# Reshaping a nanobody against S-adenosylmethionine decarboxylase

The surface covered by this nanobody was a mostly helical face of S-adenosylmethionine decarboxylase from Candidatus Saccharibacteria, with a mixture of nonpolar, polar and charged side chains. All structures and outcomes here are computed predictions, and none has been checked by experiment.

Target sequence: MQMEQVQALIFTIRQADTTRLDDLAYAEKTVHTLAELAGLHALESVSHQFSPQGVSVSLLLAESHATIHTWPESRGAYLSIATCRPLSEDTIETLRQAIADAFYTNTITIESAIL

Starting binder: EVQLVESGGGLVQPGGSLRLSCAASDYTFSTSIMGWYRQAPGKGREFVAAISRGGGTIYADSVKGRFTISRDNSKNTVYLQMNSLRAEDTAVYYCAAYNFAYYGGTYWGQGTQVTVSS

A model of the two together, with the target as the first chain:
């Protein structure tokens, strides 16, 4: 069988709430919830709280992955989703709204590629 | 605390329809993303549908074209219209509210049983 199409999405998050960006448990819960909203099934996660600040979370999904990396000092983060089932524009917009709510910002840019 | 109460479940024949409702007790409903999940016996909880504050919808592939999610913010209620029901749709259906403004995240209802059987 041919290799499935892969969609890569990157949400660049700016002007976000620094307390939320530096909260490992919160970031982990948020990425899990975003995966659920996208209809993606999480298998395992690894995460790390950096010193003096910043967190990284990586979720292994059944057919892909989702990650967030934060820089509270810059009030920013990158959240990426790779999936073998390209998401609809409605799904992507719902994810953007969820991210905006999660980090108290409307300054989010989205880049998407089908590979 | 947000309370979600599902209703509208029941026994229905294959090919039939049901409409589930989920009423929220909290004024923050209008700021939440609302969703439906289901859990069949012996299986994990499965995403069914979600609806954003602005009405954008997401469906699992298994229900697309058959189920319709909608919301009425004036009644703090989300609905799931289920048409062309199949035996595979038999499950407990749970309403979920995603409210990131509060550090609790996701709230779940108690569930309503849907059984599709001859």
């Amino acid at each position: 069988m041919q290799m499935e199409q892969v969609q890569a999405l990157i949400f660049t998050i700016r002007q976000a709430d620094t307390t939320r960006l530096d909260d490992l448990a919160y970031a982990e819960k948020t990425v899990h919830t975003l995966a659920e909203l996208a209809g993606l099934h999480a298998l395992e996660s690894v995460s790390h709280q950096f010193s003096p600040q910043g967190v990284s979370v990586s979720l292994l999904l059944a057919e892909s992955h989702a990650t967030i990396h934060t820089w509270p000092e810059s009030r920013g983060a990158y959240l990426s989703i790779a999936t073998c089932r390209p998401l609809s524009e409605d799904t992507i917009e719902t994810l953007r709204q969820a991210i905006a709510d999660a980090f108290y910002t409307n300054t989010i840019t989205i880049e998407s590629a089908i590979l | 605390e947000v309370q979600l109460v599902e209703s509208g479940g029941g026994l229905v024949q294959p090919g039939g329809s049901l409409r589930l409702s989920c009423a929220a007790s909290d004024y923050t409903f209008s700021t939440s993303i609302m969703g439906w999940y289901r859990q069949a016996p012996g299986k994990g909880r499965e995403f069914v549908a979600a609806i954003s504050r602005g009405g954008g919808t997401i469906y699992a592939d298994s229900v697309k074209g058959r189920f319709t999610i909608s919301r009425d913010n004036s009644k703090n209620t989300v609905y799931l219209q289920m048409n062309s029901l199949r035996a595979e749709d038999t499950a407990v259906y749970y309403c979920a509210a995603y409210n990131f403004a509060y550090y609790g995240g996701t709230y779940w209802g108690q569930g309503t049983q849907v059984t599709v059987s001859s």

Numbering is sequential along each chain rather than by an antibody scheme. Every substitution was in the binder, and each variant was built on and compared with the best design so far, the parent sequence.

## CDR1 and CDR3 against the helices

With Thr31→Arg in CDR1 plus Tyr98→Met and Phe100→His in CDR3, the binder was predicted to hold the target less firmly. Thr31 had only grazed the surface, but Tyr98 had rested on target Thr33 and Leu37, and Phe100 on a patch including target Ala98 and Ala102. A more polar histidine may have suited that patch poorly, though no reliable pose emerged and no single substitution could be blamed.

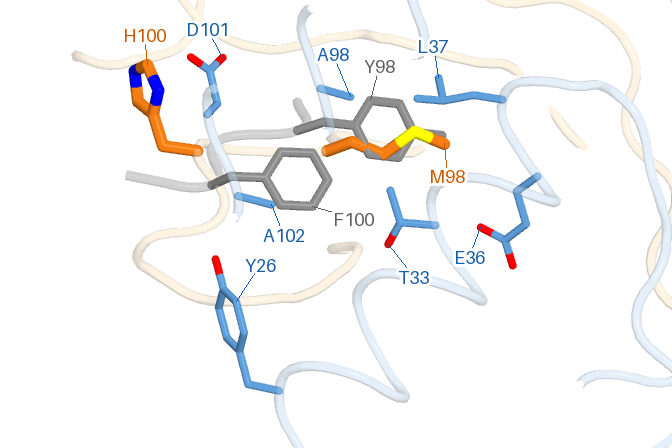
Phe100→His and Tyr98→Met, with old side chains gray and new ones orange, beside target Thr33, Leu37 and Ala102 in blue. Dashes in these pictures mark polar contacts in a single prediction; some don't hold up in repeat predictions, and the text doesn't count them.

Ile33→Leu in CDR1 was worth a look, because it impaired predicted binding. The isoleucine had fitted against target Leu37, Thr94 and Ala98, while the variant could not be placed with confidence. Leucine is equally large and similarly hydrophobic, so the position of the branch probably mattered.

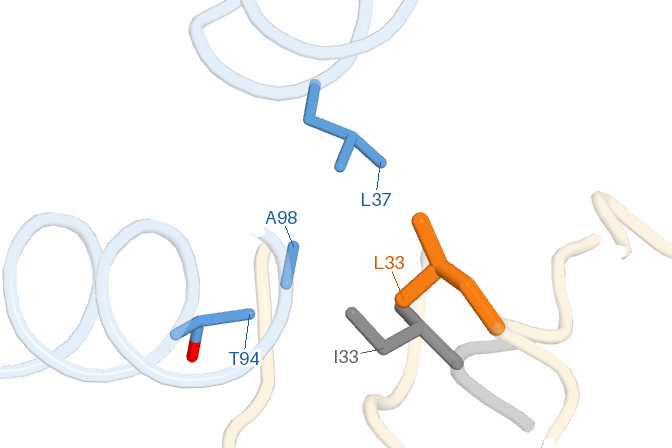
Ile33→Leu beside target Leu37, Thr94 and Ala98.

Introducing Ala101→Ile, Gly104→Pro and Thr106→Ile into CDR3 raised predicted binding, and all three entered the parent sequence. Ile101 traded a backbone hydrogen bond to target Tyr104 for packing against target Asp101. Pro104 gave up glycine's backbone hydrogen bond to target Lys29 and nestled against target Tyr26, Lys29 and Thr30. Ile106 reached target Glu36, whereas threonine had only brushed target Thr33.

Binder Phe100 also gained contact with target Leu34 and Leu37 while losing its backbone hydrogen bond to target Arg20. Added nonpolar contact plausibly outweighed the lost bonds, but the credit belonged to the set.

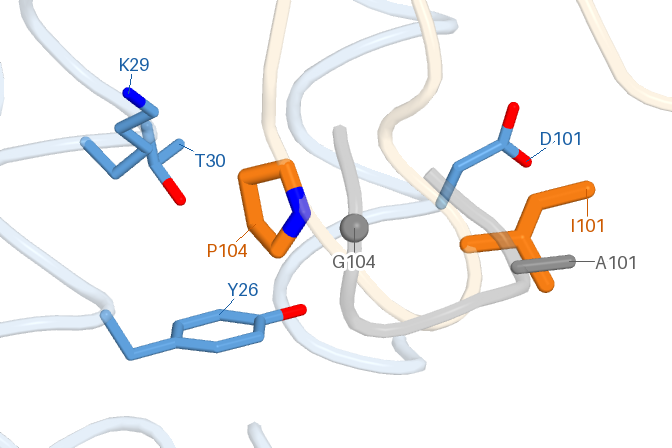
Gly104→Pro and Ala101→Ile near target Tyr26, Lys29, Thr30 and Asp101, with the old binder overlaid on the new pose.

With Arg53→Lys in CDR2, Phe100→Ile and Ile101→Val, the modelled hold on the target was far weaker. Arg53 had formed a salt bridge with target Asp101, which binder Ile101 also touched, and Phe100 had lain among the target's leucines and alanines. Each substitution kept charge or hydrophobicity while shortening reach, but there was no dependable pose to show what was lost.

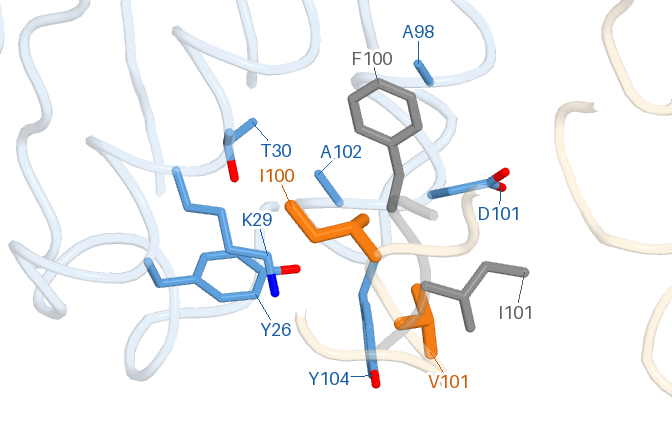
Phe100→Ile and Ile101→Val near target Ala98, Asp101 and Ala102.

Pro104→Phe deserved attention, because it sharply impaired predicted binding. The variant's placement was uncertain. Proline is compact and restrains the backbone, so phenylalanine may have crowded target Tyr26, Lys29 and Thr30, loosened the loop, or both.

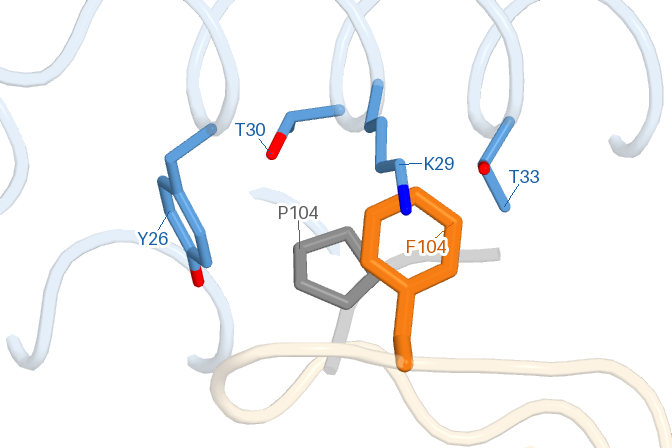
Pro104→Phe beside target Tyr26, Lys29, Thr30 and Thr33.

## CDR2 and the leucine–alanine patch

Introducing Ser52→Gly, Thr57→Phe and Phe100→Arg lowered predicted binding. The two CDR2 positions made only glancing contacts before and after. Arg100 formed a salt bridge with target Asp101 and leaned on target Tyr104, abandoning the nonpolar patch, while binder Ile33 and Ile58 lost contact with target Leu37. The new charge pair apparently did not repay the lost packing.

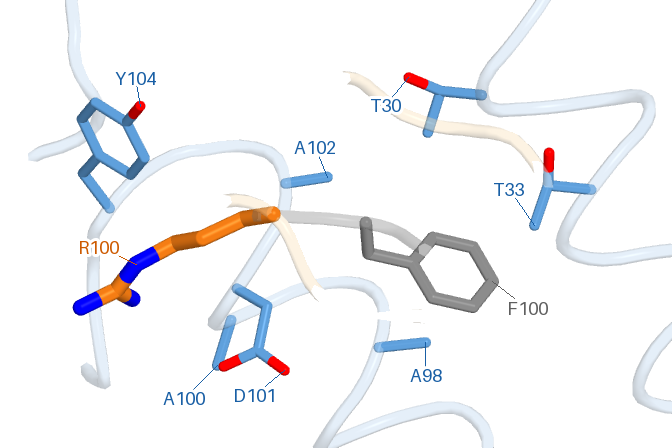
Phe100→Arg near target Ala98, Asp101 and Tyr104.

With Ile58→Ser in CDR2, the binder was expected to hold the target less firmly. Isoleucine had spanned target Leu37, Thr91 and Thr94, whereas serine reached only target Thr91. Threonines offer methyl groups as well as hydroxyls, which may explain why a larger hydrophobic partner suited them.

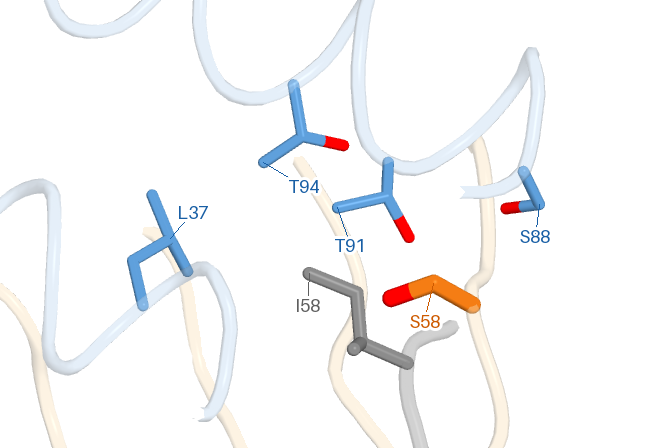
Ile58→Ser beside target Leu37, Thr91 and Thr94.

Phe100→Ile alone was worth a look, because it severely impaired predicted binding. The ring had contacted target Thr33, Leu34, Leu37, Ala98 and Ala102, and no convincing pose was found with isoleucine. Hydrophobicity alone seemed insufficient without the ring's reach and flat shape.

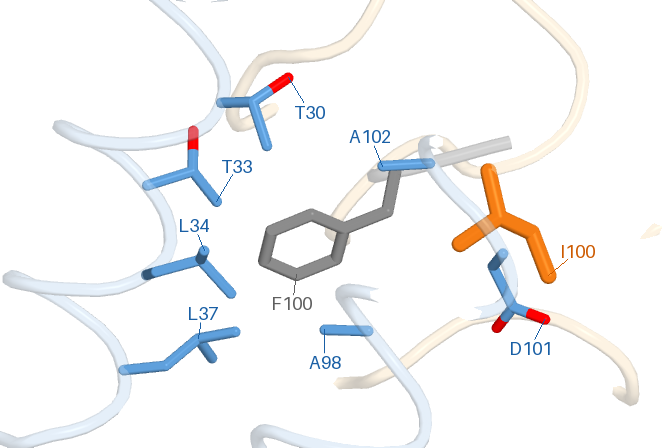
Phe100→Ile near target Leu34, Leu37, Ala98 and Ala102.

Introducing Phe100→Lys, Tyr102→Ile and Ile106→Tyr greatly lowered predicted binding. Besides removing the ring at 100, this altered a residue that had skimmed target Tyr26 and Tyr104 and enlarged the one against target Glu36. The pose was too uncertain to separate their effects.

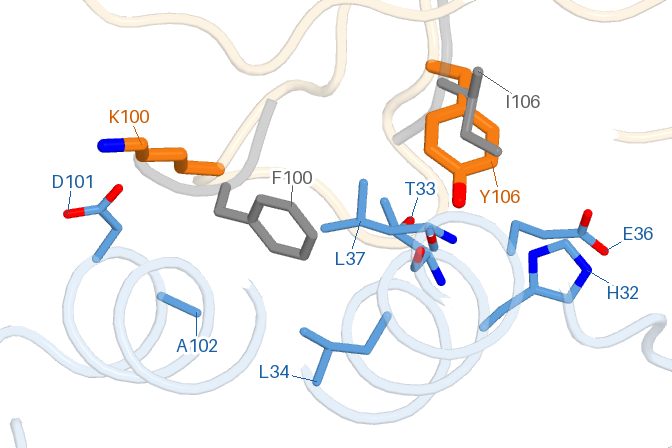
Phe100→Lys and Ile106→Tyr near target Leu34, Glu36 and Leu37, with the variant overlaid on the earlier design's pose.

With Phe100→Lys alone, the binder was again predicted to hold the target far less firmly. This substitution was therefore enough for a large loss. Placing a charge among leucines and alanines was a likely cost, although no trustworthy pose confirmed it.

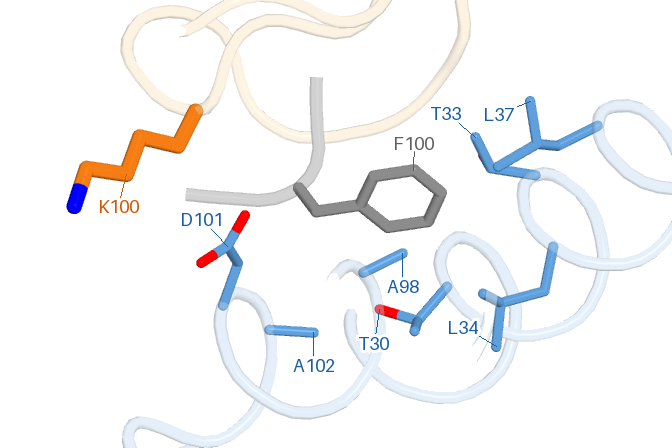
Phe100→Lys near target Leu34, Leu37 and Ala98, with the variant overlaid on the earlier design's pose.

## The flanks of CDR3 and the CDR2 turn

Tyr98→Ile merited a look, because it greatly improved predicted binding, and it joined the parent sequence. Tyrosine had pressed against target Leu37, while isoleucine only brushed target Thr33 and Leu37. Elsewhere, binder Tyr103 gained packing against target Tyr26 and Lys29, binder Ile58 left target Leu37, and binder Phe100 lost a backbone hydrogen bond to target Tyr26. The direct contacts did not explain the gain; perhaps the smaller residue let CDR3 settle better.

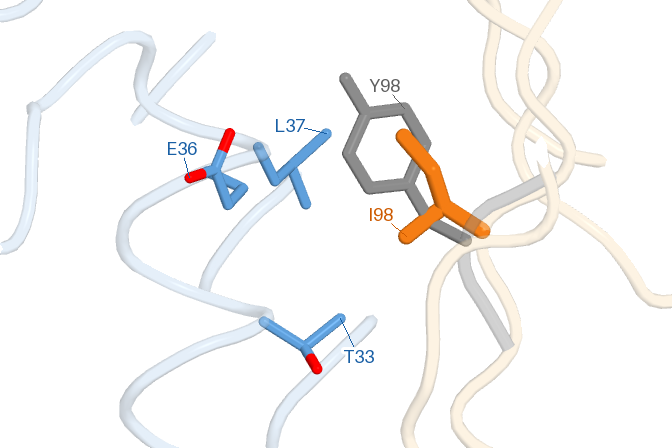
Tyr98→Ile beside target Thr33, Glu36 and Leu37.

Introducing Ile106→Phe lowered computed binding. The ring kept isoleucine's contacts with target Thr33 and Glu36 and added target Leu37. However, binder Tyr37 lost its hydrogen bond to the backbone of target Glu36, and binder Phe47 and Tyr103 came away from target Gly39 and Tyr26, respectively. The extra bulk may have shifted the binder.

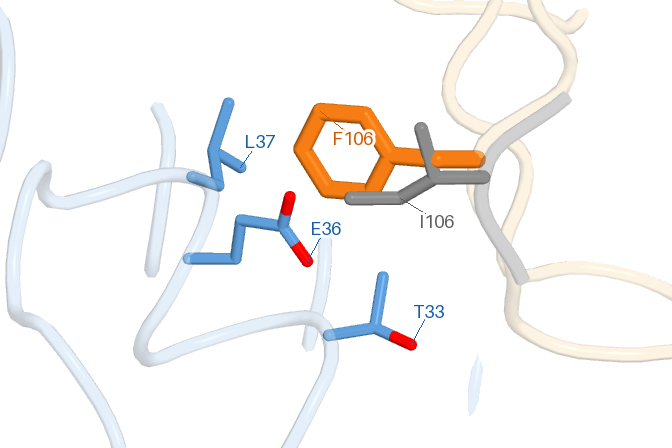
Ile106→Phe beside target Thr33, Glu36 and Leu37.

With Arg53→Val and Gly105→Tyr, the modelled binder held the target less firmly. Valine made no lasting contact in place of the salt bridge to target Asp101. Tyrosine, like glycine, merely grazed target Lys29 and Thr33. Binder Pro104 gained contact with target Thr33, but the missing charge pair probably counted for more.

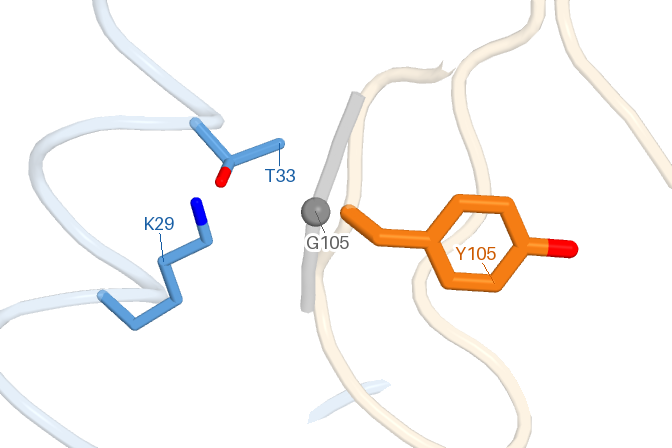
Gly105→Tyr beside target Lys29 and Thr33.

Gly56→Thr with Gly105→Asn was worth a look, because the pair improved predicted binding, and both were carried forward. Thr56 rested against target Asp90, where glycine had made no consistent contact, and Asn105 turned a light touch into a hydrogen bond with target Lys29. Short polar side chains seemed to suit these charged edges, though neither was tried alone.

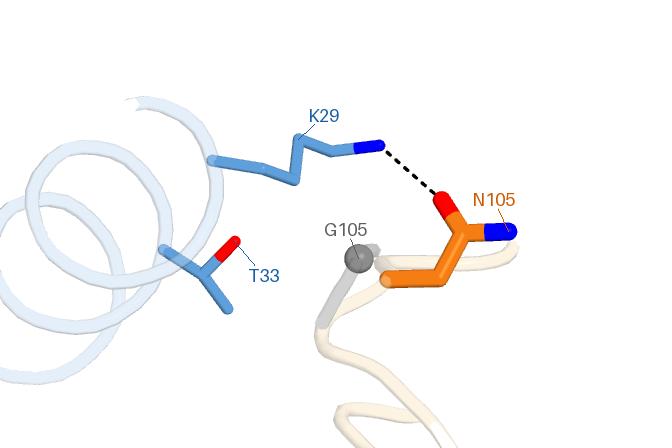
Gly105→Asn beside target Lys29 and Thr33.

Introducing Gly54→Ser in CDR2 left predicted binding about the same, and the parent sequence kept glycine. That glycine had no stable partner and serine only skimmed target Gln97, consistent with a peripheral position.

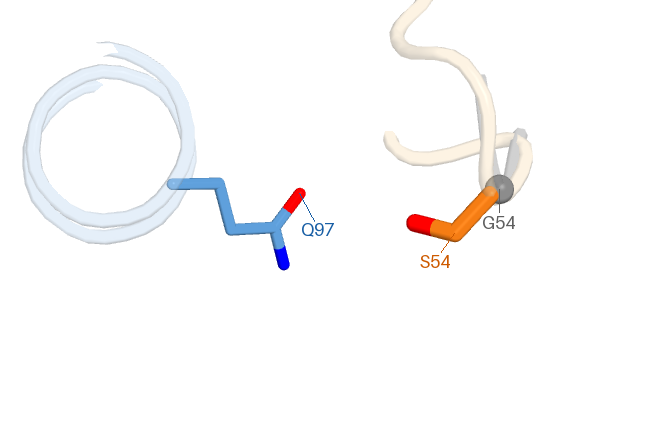
Gly54→Ser beside target Gln97.

## Across the three loops

With Ile33→Phe, Arg53→Trp and Tyr103→Glu, the binder was predicted to hold the target less firmly. Phe33 extended isoleucine's contact with target Leu37 to target Thr94 and Ala98, but Trp53 lost the salt bridge and Glu103 lost the packing against target Tyr26. Binder Thr56 also ceded target Asp90 to binder Ile58, and binder Ile101 lost a backbone hydrogen bond to target Tyr104 that the parent sequence had regained. Together, these losses probably outweighed the added packing.

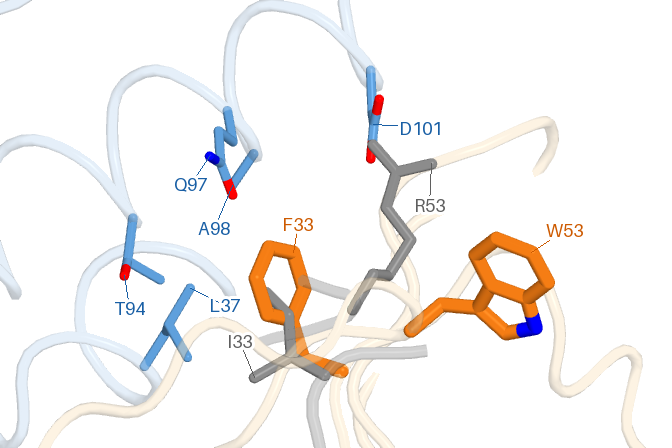
Ile33→Phe and Arg53→Trp near target Leu37, Thr94, Ala98 and Asp101.

Tyr102→His in CDR3 deserved attention, because it hardly moved predicted binding; it was not kept. Both rings lightly touched target Arg20 and Tyr26, and histidine also grazed target Tyr104. This side chain appeared to contribute little.

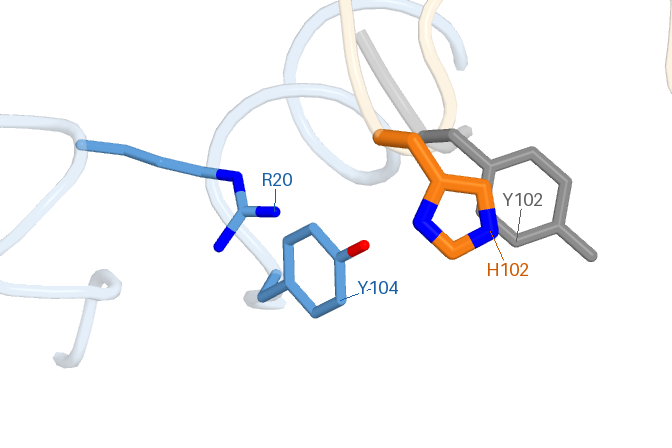
Tyr102→His beside target Arg20 and Tyr104.

Introducing Ile58→Gly, Ile101→Ser and Asn105→Asp greatly lowered predicted binding. Gly58 lost the packing against target Thr91 and Thr94. Ser101 kept the backbone hydrogen bond to target Tyr104 and added one to target Arg20, but no longer rested on target Asp101. Asp105 converted the hydrogen bond with target Lys29 into a salt bridge. Elsewhere, further hydrogen bonds formed, while binder Thr56 and Phe100 lost target Asp90 and Leu37, respectively. New polar contacts, which must compete with water, apparently could not replace the packing.

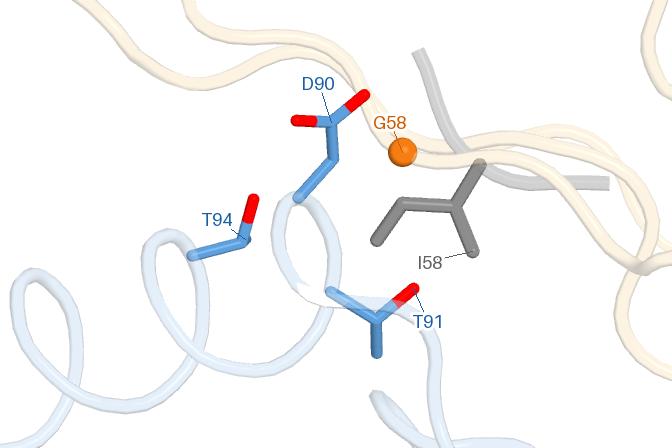
Ile58→Gly beside target Asp90, Thr91 and Thr94.

With Ile58→Ser, now on the updated parent sequence, the modelled hold was again weaker. Serine retained target Thr91 but lost target Thr94. Seeing this in two backgrounds supported a need for nonpolar bulk here.

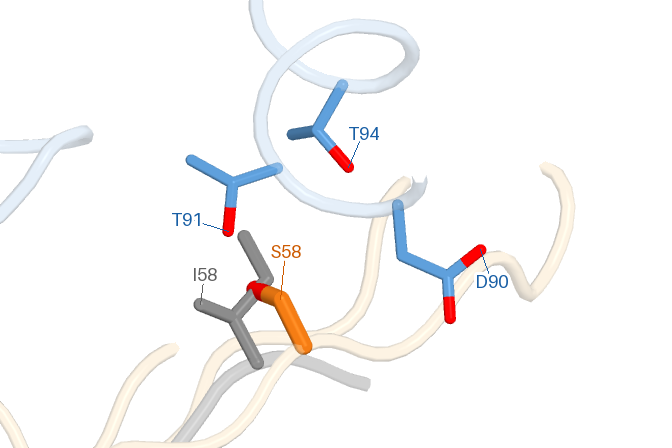
Ile58→Ser beside target Asp90, Thr91 and Thr94.

## The whole interface

The best design combined Gly56→Thr, Tyr98→Ile, Ala101→Ile, Gly104→Pro, Gly105→Asn and Thr106→Ile. It was predicted to bind far better than the starting binder, with a confidently modelled interface.

Final binder: EVQLVESGGGLVQPGGSLRLSCAASDYTFSTSIMGWYRQAPGKGREFVAAISRGGTTIYADSVKGRFTISRDNSKNTVYLQMNSLRAEDTAVYYCAAINFIYYPNIYWGQGTQVTVSS

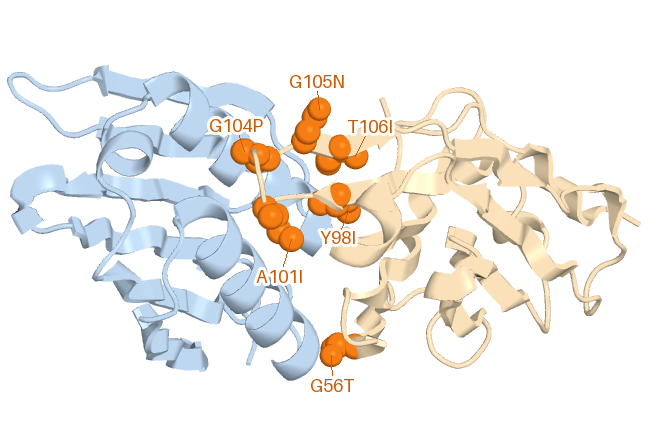
The final complex, with the target pale blue, the binder pale orange and side chains that differ from the start as orange spheres.

The predictions favored a hydrophobic center of particular shape: binder Phe100 on target Leu34, Leu37, Ala98 and Ala102, binder Ile33 on target Leu37, and binder Ile58 on target Thr91 and Thr94. In CDR3 they preferred isoleucine to tyrosine at 98, a compact proline at 104, and aliphatic residues at 101 and 106, although those last three arrived together.

Around that center, the favored design paired binder Arg53 with target Asp101, binder Tyr103 with target Tyr26, and the binder's short polar Thr56 and Asn105 with target Asp90 and Lys29. Binder positions 54 and 102 tolerated the modest changes tried. The predictions argued against replacing Phe100, moving the branch of Ile33, shrinking Ile58, putting large rings at 104 or 106, and giving up close nonpolar packing to gain a salt bridge.